# Refining an antibody Fv against bacterial ribosomal protein bS16

The target is bacterial small ribosomal subunit protein bS16: MSVKIRLKRMGAKKRPYYRIVVMNSTSPRDGRAIEELGYYHLIEKQNQLKIKEDRMKDWISKGAILSDTVKMLLKKNNLNAKSQEV

The starting Fv, numbered sequentially along each chain: VH: QVQLQQSGPRLVRPSQTLSLTCAISGDSVSNLDVAWSWIRQSPSRGLEWLGRTYYIGLWINDYAVSVKSRITVNPDTSRNQFTLQLNSVTPEDTALYYCARVPPPFKYDYDYDDEYWGQGTLVTVSS VL: QSALTQPASVSGSPGQSITISCTGTSSDVGYFSYFNWYQQHPDKAPKVLLYEVSKRASGVSSRFSGSKSGNTASLTISGLQAEDQADYHCSSEDVYERWVFGGGTKLTVL

Predicted starting complex, target first:
Amino acid sequence: MSVKIRLKRMGAKKRPYYRIVVMNSTSPRDGRAIEELGYYHLIEKQNQLKIKEDRMKDWISKGAILSDTVKMLLKKNNLNAKSQEV
Amino acid sequence: QVQLQQSGPRLVRPSQTLSLTCAISGDSVSNLDVAWSWIRQSPSRGLEWLGRTYYIGLWINDYAVSVKSRITVNPDTSRNQFTLQLNSVTPEDTALYYCARVPPPFKYDYDYDDEYWGQGTLVTVSS
Amino acid sequence: QSALTQPASVSGSPGQSITISCTGTSSDVGYFSYFNWYQQHPDKAPKVLLYEVSKRASGVSSRFSGSKSGNTASLTISGLQAEDQADYHCSSEDVYERWVFGGGTKLTVL
Repeated sequence: MSVKIRLKRMGAKKRPYYRIVVMNSTSPRDGRAIEELGYYHLIEKQNQLKIKEDRMKDWISKGAILSDTVKMLLKKNNLNAKSQEV
Repeated sequence: QVQLQQSGPRLVRPSQTLSLTCAISGDSVSNLDVAWSWIRQSPSRGLEWLGRTYYIGLWINDYAVSVKSRITVNPDTSRNQFTLQLNSVTPEDTALYYCARVPPPFKYDYDYDDEYWGQGTLVTVSS
Repeated sequence: QSALTQPASVSGSPGQSITISCTGTSSDVGYFSYFNWYQQHPDKAPKVLLYEVSKRASGVSSRFSGSKSGNTASLTISGLQAEDQADYHCSSEDVYERWVFGGGTKLTVL
């Protein structure tokens, strides 16, 4: 079973809200997340990004694959790849 | 209404950098609901996605593994365009190159008229 | 190597139905529910026909339908017409959400 950590886009046009979710790689786009790890609220002035870092590290240690979008989001917010180097 | 106009050279020498531009009208390169991709087509490999750029409050680039070491896709907000640079080209990079506005990776719903392709640019790599 | 396998060519006569297959070749591609189909006429850019396996793009005839079984997507064209003669490409994504295409299928209308 392949598991990935990805963004799931929510919100209205021009008002995006992104959830950071763990999903089975075979799930359809509207499928249920296994776990929600956080969010990215582009339109908020403060507290735009929240990540449950310990839960994310646990999933990565179990072989979860980060999408390139999530990798870049972490990098740009100084959430370093060392916790992801498994 | 959205139009993508490509420009760039049609002949590039081996080992040089292939540079193409895709000018956007009817939309903004910083549109939060789309991605901007480069795709090429050759008889031997068919359609081949090369990479993309898209904006989510910061710019993200994703590249195909086959070209990741040689490719850069850059947005240019001041000119409302995006570019392809492919370094160290060989004759195997000869292809018809397209730019396209496509859904971003976090959006899987295509039930819209949001996908637009440029006219294509045939680039030959030879001595 | 293409991560999605299509037949190189198919043919049919006007009025017949034809089916073009597209199969993911690894655990990294084709086990998602996400497959798209593009039609490409000579000297033109590809145009999306179907997305998310079976949804038709705006203005696409109901003669075009799609389905999926396991890691194989299928495009069916019913009531084949001369203007359907074109190249057909499937696409999907890999586990990193990178876009991938099949090798393409040339449809000849006899």

All structures and binding effects here come from computation, not measurement.

## Step 1

Q: VH Tyr108 rests against target Arg29. Is the VH p.Tyr108Thr variant predicted to gain or lose affinity?

A: Likely neither, so the parent stays. Threonine touches target Arg29 and Asp30, while backbone hydrogen bonds appear from VH Pro105 to target Arg6 and VH Phe106 to target Arg9. The ring seems dispensable.

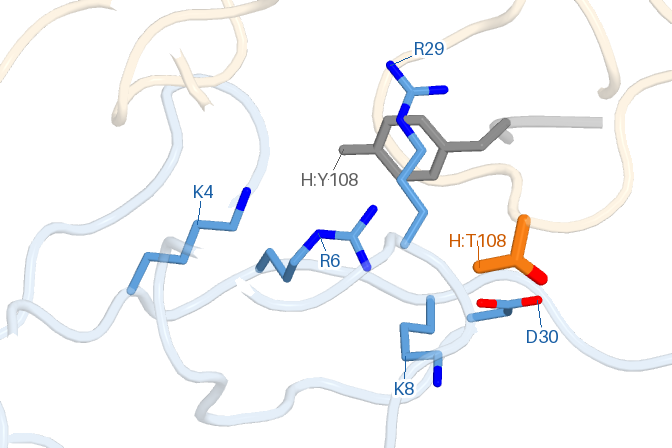
VH p.Tyr108Thr near target Arg29 and Asp30, with the old side chain gray, the new orange and target residues blue. Only one of the repeated predictions is pictured each time, with dashes for its possible hydrogen bonds; the text counts only contacts that most of the models share.

## Step 2

Q: VH Ile56 contacts target Tyr18 and Tyr40, with a backbone hydrogen bond to the latter. Should VH p.Ile56Leu go into affinity maturation?

A: Optional; predicted binding is unaffected, and it is left out. Leucine, similarly sized and hydrophobic, makes the same contacts.

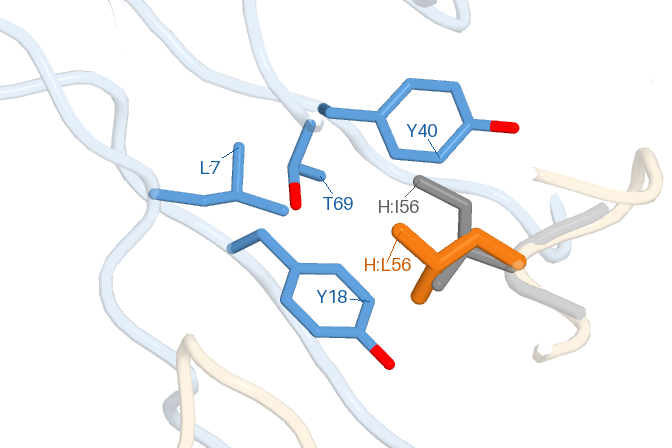
VH p.Ile56Leu beside target Tyr18 and Tyr40.

## Step 3

Q: VH p.Tyr108Asp replaces the ring lying against target Arg29. Is binding preserved?

A: Preserved and improved, by prediction; this becomes the parent. Aspartate forms salt bridges with target Arg6 and Lys8 and touches Arg29 and Asp30. The backbone bonds of step 1 also appear, but threonine gains those without benefit, so the negative charge probably makes the difference.

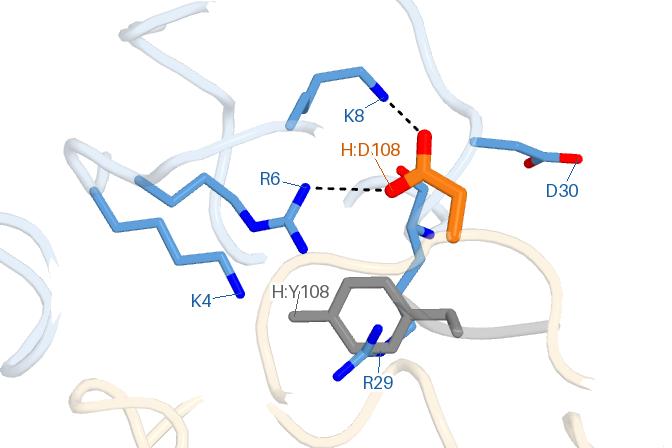
VH p.Tyr108Asp among target Arg6, Lys8, Arg29 and Asp30.

## Step 4

Q: VL Tyr34 also leans on target Arg29. Is the VL p.Tyr34Asp variant expected to gain or lose affinity?

A: Predicted affinity holds, and the parent is kept. Aspartate only grazes that arginine and forms no salt bridge. Having an opposite charge nearby is apparently not enough.

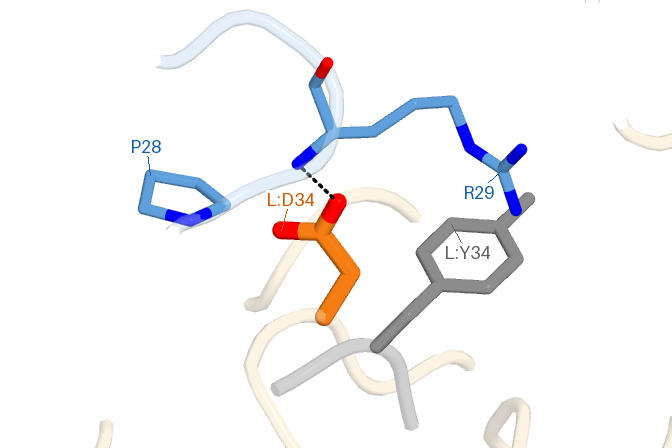
VL p.Tyr34Asp near target Pro28 and Arg29.

## Step 5

Q: VH Tyr54 lies against target Thr69 and hydrogen-bonds to it. Should VH p.Tyr54Val be carried forward?

A: Yes; it boosts predicted binding and joins VH Asp108 in the parent. Valine makes no lasting target contact, but VH Asp33 now touches and hydrogen-bonds to target Tyr18, and VH Pro105 gains a backbone bond to target Arg29. Packing against target Lys76 and Thr26 is lost. Removing the bulky ring may let the surrounding loops settle better.

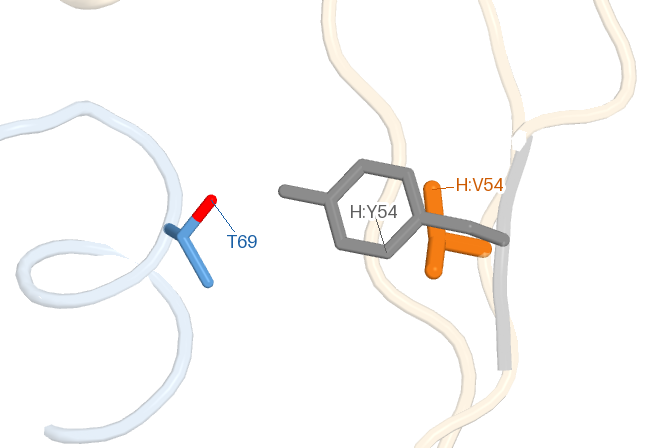
VH p.Tyr54Val beside target Thr69.

## Step 6

Q: In this new parent, VH Ile56 still contacts target Tyr18 and Tyr40. Does binding survive VH p.Ile56Leu?

A: Yes, predicted binding is essentially preserved; the parent stands. Leucine keeps the target Tyr18 contact and the backbone bond to Tyr40, but stops packing against Tyr40. VH Asp33 loses its hold on target Tyr18, suggesting that this contact alone does not explain step 5.

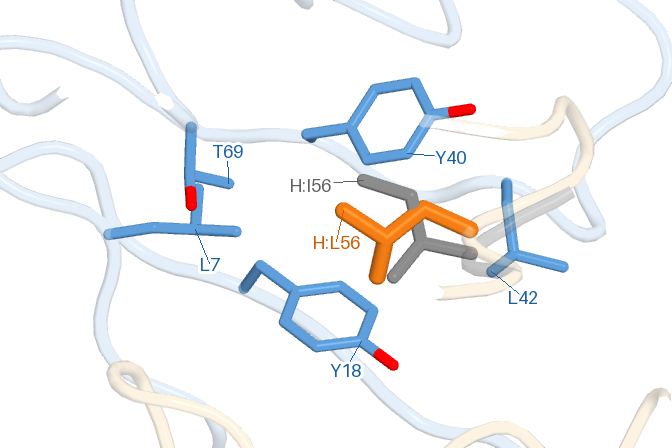
VH p.Ile56Leu with target Tyr18, Tyr40 and Leu42.

## Step 7

Q: VH Lys107 only brushes target Arg9. Is the VH p.Lys107Tyr variant predicted to gain or lose affinity?

A: Likely neither, and lysine stays. Tyrosine settles against the arginine and removes a positive charge beside it, yet neither change seems to matter much.

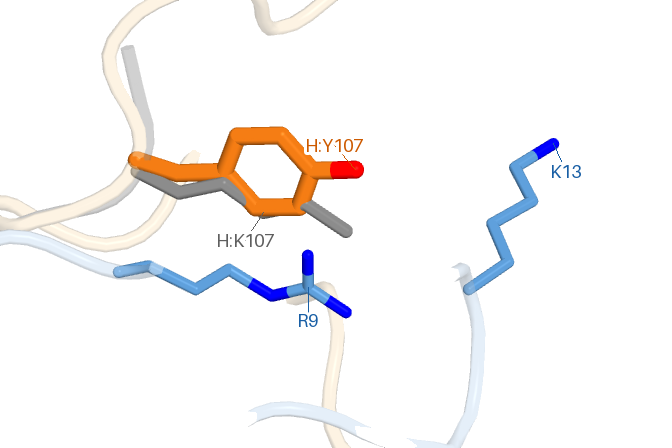
VH p.Lys107Tyr near target Arg9 and Lys13.

## Step 8

Q: VL p.Tyr34Trp enlarges the ring that meets target Arg29. Does it belong in the maturation round?

A: Optional; modelled binding is about the same, so tyrosine remains. Tryptophan makes the same contact and adds none. With aspartate also tolerated, this position looks permissive.

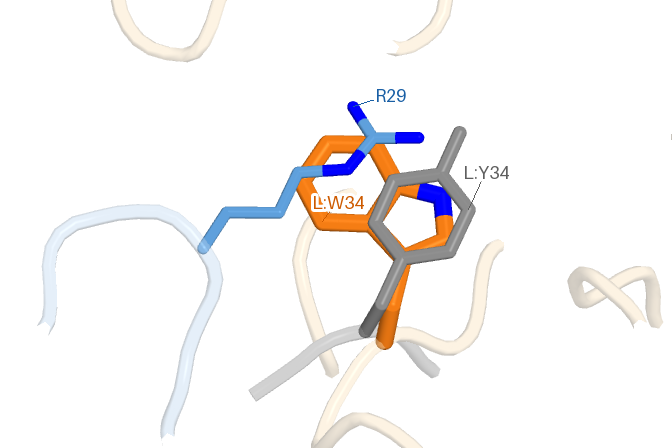
VL p.Tyr34Trp beside target Arg29.

## Step 9

Q: VH Leu32 nestles against target Leu42. Is binding preserved in the VH p.Leu32Lys variant?

A: No, it is predicted to fall sharply, and leucine stays. The variant cannot be placed reliably on the target, so its contacts are unknown. A charged side chain plausibly suits this hydrophobic spot poorly.

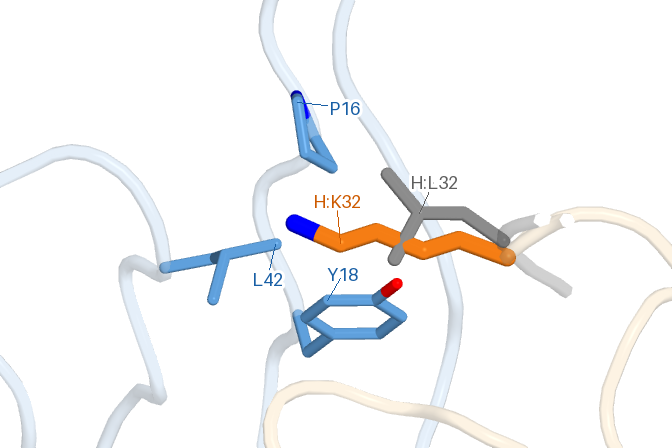
VH p.Leu32Lys, laid onto the parent's pose, near target Pro16, Tyr18 and Leu42.

## Step 10

Q: VL Glu97 forms salt bridges with target Lys4 and Arg6 and touches Ser67. Is VL p.Glu97Asp expected to strengthen or weaken binding?

A: It is predicted to weaken binding greatly, so it is dropped. Of those contacts, aspartate keeps only the bridge to target Lys4. It has the same charge but is one carbon shorter, probably too short to reach both partners.

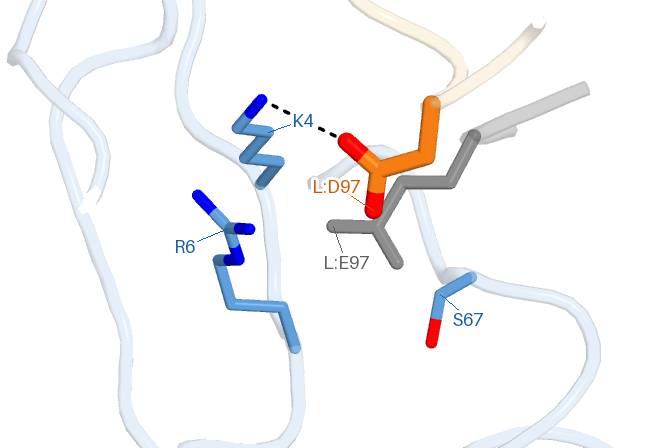
VL p.Glu97Asp with target Lys4, Arg6 and Ser67.

## Step 11

Q: VL Ser33 has no consistent target contact in the parent. Should VL p.Ser33Asp go into affinity maturation?

A: No; it undermines predicted binding. Aspartate finds no stable partner either, so the contacts leave this loss unexplained.

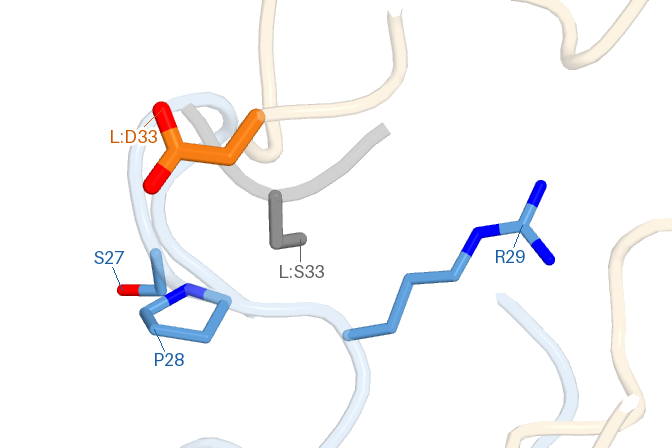
VL p.Ser33Asp near target Ser27, Pro28 and Arg29.

## Step 12

Q: VH Ile60 sits against target Met72. Does binding hold with VH p.Ile60Ser?

A: No, computed binding is reduced, and isoleucine stays. Serine still touches the methionine and adds a hydrogen bond to target Thr69. However, VH Phe106 loses contact with that threonine, and VH Trp59 loses its backbone bond to target Lys76. The new polar bond apparently cannot replace hydrophobic bulk.

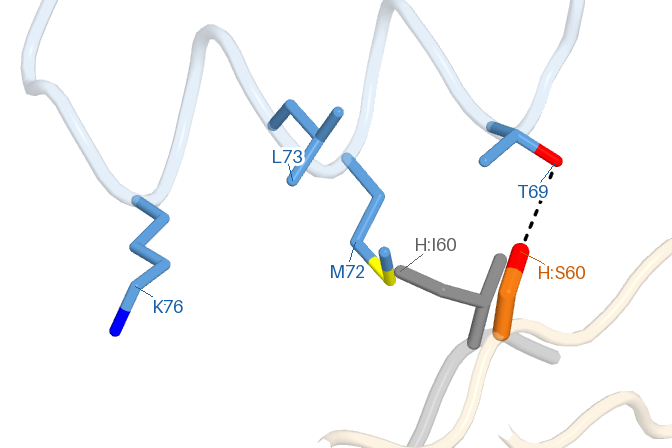
VH p.Ile60Ser among target Thr69, Met72 and Lys76.

## Step 13

Q: VH Gly57 scarcely reaches target Tyr40 and Leu42. Is the VH p.Gly57Phe variant predicted to gain or lose affinity?

A: A loss is expected, so glycine is retained. The ring contacts target Pro16 and Leu42, but VH Leu32 loses its own contact with that leucine, and VL Tyr31 leaves target Lys4 and Ser25. The added bulk may displace existing packing.

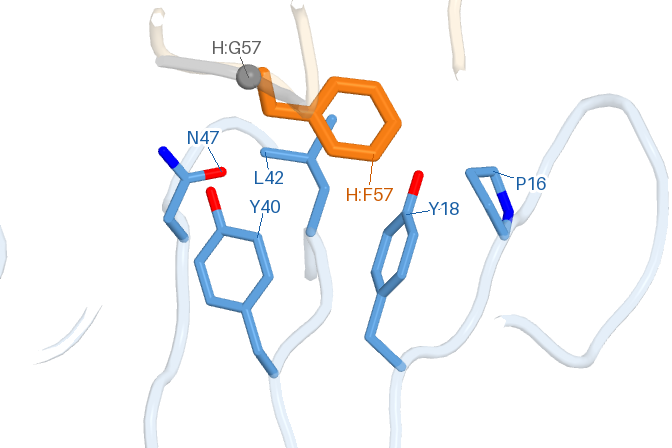
VH p.Gly57Phe near target Pro16, Tyr40 and Leu42.

## Step 14

Q: VH Asp33 makes a salt bridge with target Arg9 and a hydrogen bond to target Tyr18. Should VH p.Asp33Trp be carried forward?

A: No; it is predicted to damage binding severely. No dependable pose emerges. Tryptophan cannot form the salt bridge and is probably too large for the site.

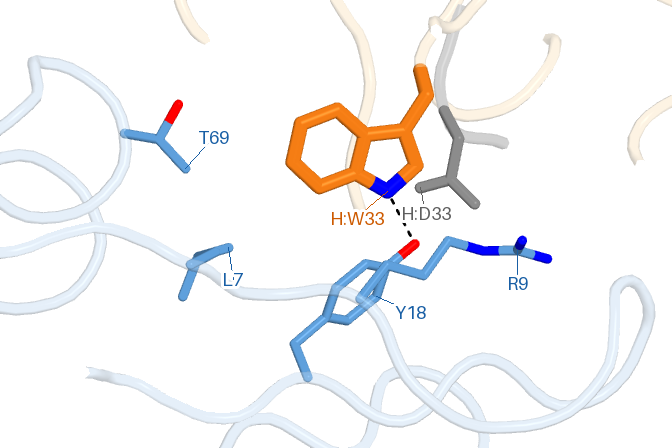
VH p.Asp33Trp with target Arg9 and Tyr18.

## Step 15

Q: VH p.Lys107Leu replaces the lysine that skims target Arg9. Is binding preserved?

A: Yes, essentially, according to the prediction; the parent is unchanged. Leucine lies against the arginine, while VH Pro105 loses its backbone bond to target Arg29. As with tyrosine, closer packing here seems to buy little.

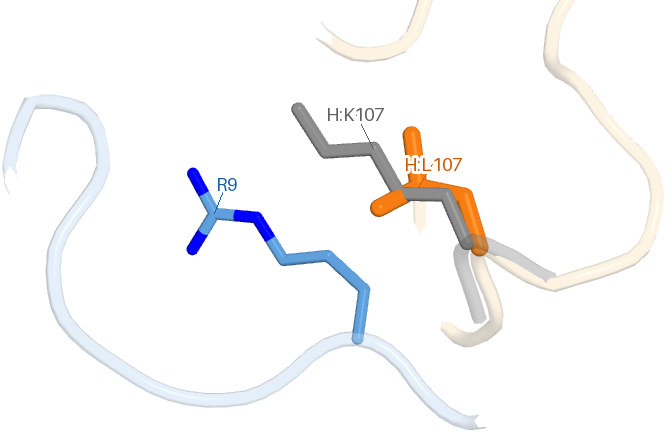
VH p.Lys107Leu beside target Arg9.

## Step 16

Q: VL Tyr96 touches target Ile65 and shares a backbone hydrogen bond with target Asp68. Is the VL p.Tyr96Phe variant expected to gain or lose affinity?

A: Predicted affinity falls, so tyrosine stays. Phenylalanine keeps both interactions, leaving no local explanation. Elsewhere, VH Asp108 loses its salt bridge with target Lys8 and VH Pro105 its bond to target Arg29, so the hydroxyl may matter indirectly.

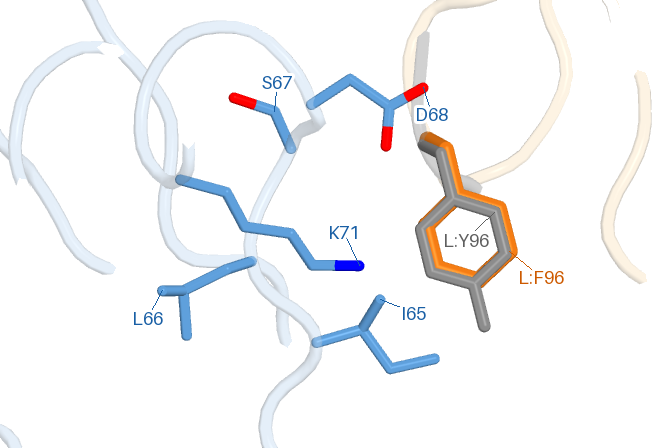
VL p.Tyr96Phe near target Ile65, Asp68 and Lys71.

## Step 17

Q: VL Arg98 forms a salt bridge with target Asp68. Should VL p.Arg98Thr enter the maturation round?

A: No; expected binding drops steeply. Short, neutral threonine has no lasting target contact, and the bridge from VH Asp108 to target Lys8 also disappears, along with contacts made by VH Trp59 and Phe106. The arginine's charge pair probably helps hold the wider interface in place.

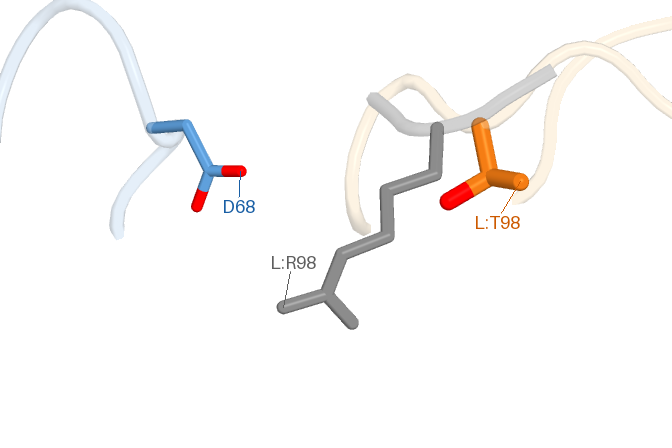
VL p.Arg98Thr beside target Asp68.

## The resulting design and what bS16 wants

The best design carries VH p.Tyr54Val/p.Tyr108Asp and is predicted to bind far better than the start, with moderate confidence in its modelled interface.

Its sequence: VH: QVQLQQSGPRLVRPSQTLSLTCAISGDSVSNLDVAWSWIRQSPSRGLEWLGRTVYIGLWINDYAVSVKSRITVNPDTSRNQFTLQLNSVTPEDTALYYCARVPPPFKDDYDYDDEYWGQGTLVTVSS VL: QSALTQPASVSGSPGQSITISCTGTSSDVGYFSYFNWYQQHPDKAPKVLLYEVSKRASGVSSRFSGSKSGNTASLTISGLQAEDQADYHCSSEDVYERWVFGGGTKLTVL

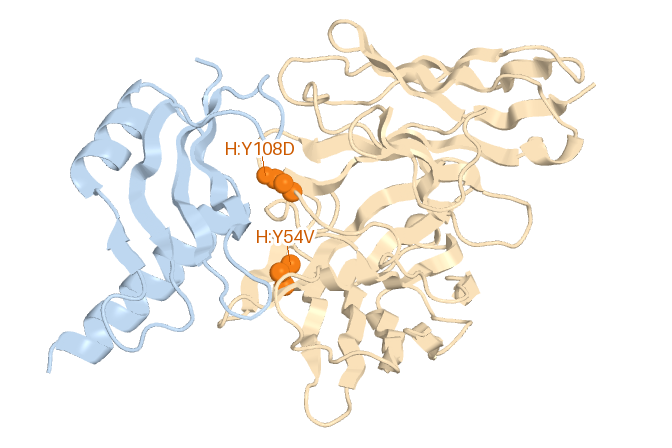
The final complex, with the target pale blue, the binder pale orange and the VH p.Tyr54Val/p.Tyr108Asp side chains as orange spheres.

The predictions favor acidic side chains that actually reach the target's basic strand: VH Asp108 for target Lys8, VH Asp33 for target Arg9, and the longer VL Glu97 for target Lys4 and Arg6. Target Asp68 calls for the opposite charge, supplied by VL Arg98.

They also favor hydrophobic side chains at VH 32, against target Leu42, and VH 60, against target Met72. Isoleucine or leucine serves at VH 56, beside target Tyr18 and Tyr40. Valine is preferred to tyrosine at VH 54, and tyrosine to phenylalanine at VL 96. VH Phe106 contacts target Leu7, Arg9, Tyr18 and Thr69, though no substitution tests it. VH 107 and VL 34 tolerate the substitutions tried, without gain.

For predicted binding, avoid shortening or removing the salt-bridging side chains, placing lysine at VH 32 or aspartate at VL 33, making VH 60 small and polar, or crowding VH 33 or VH 57 with a ring. A new contact is best judged alongside whatever it displaces.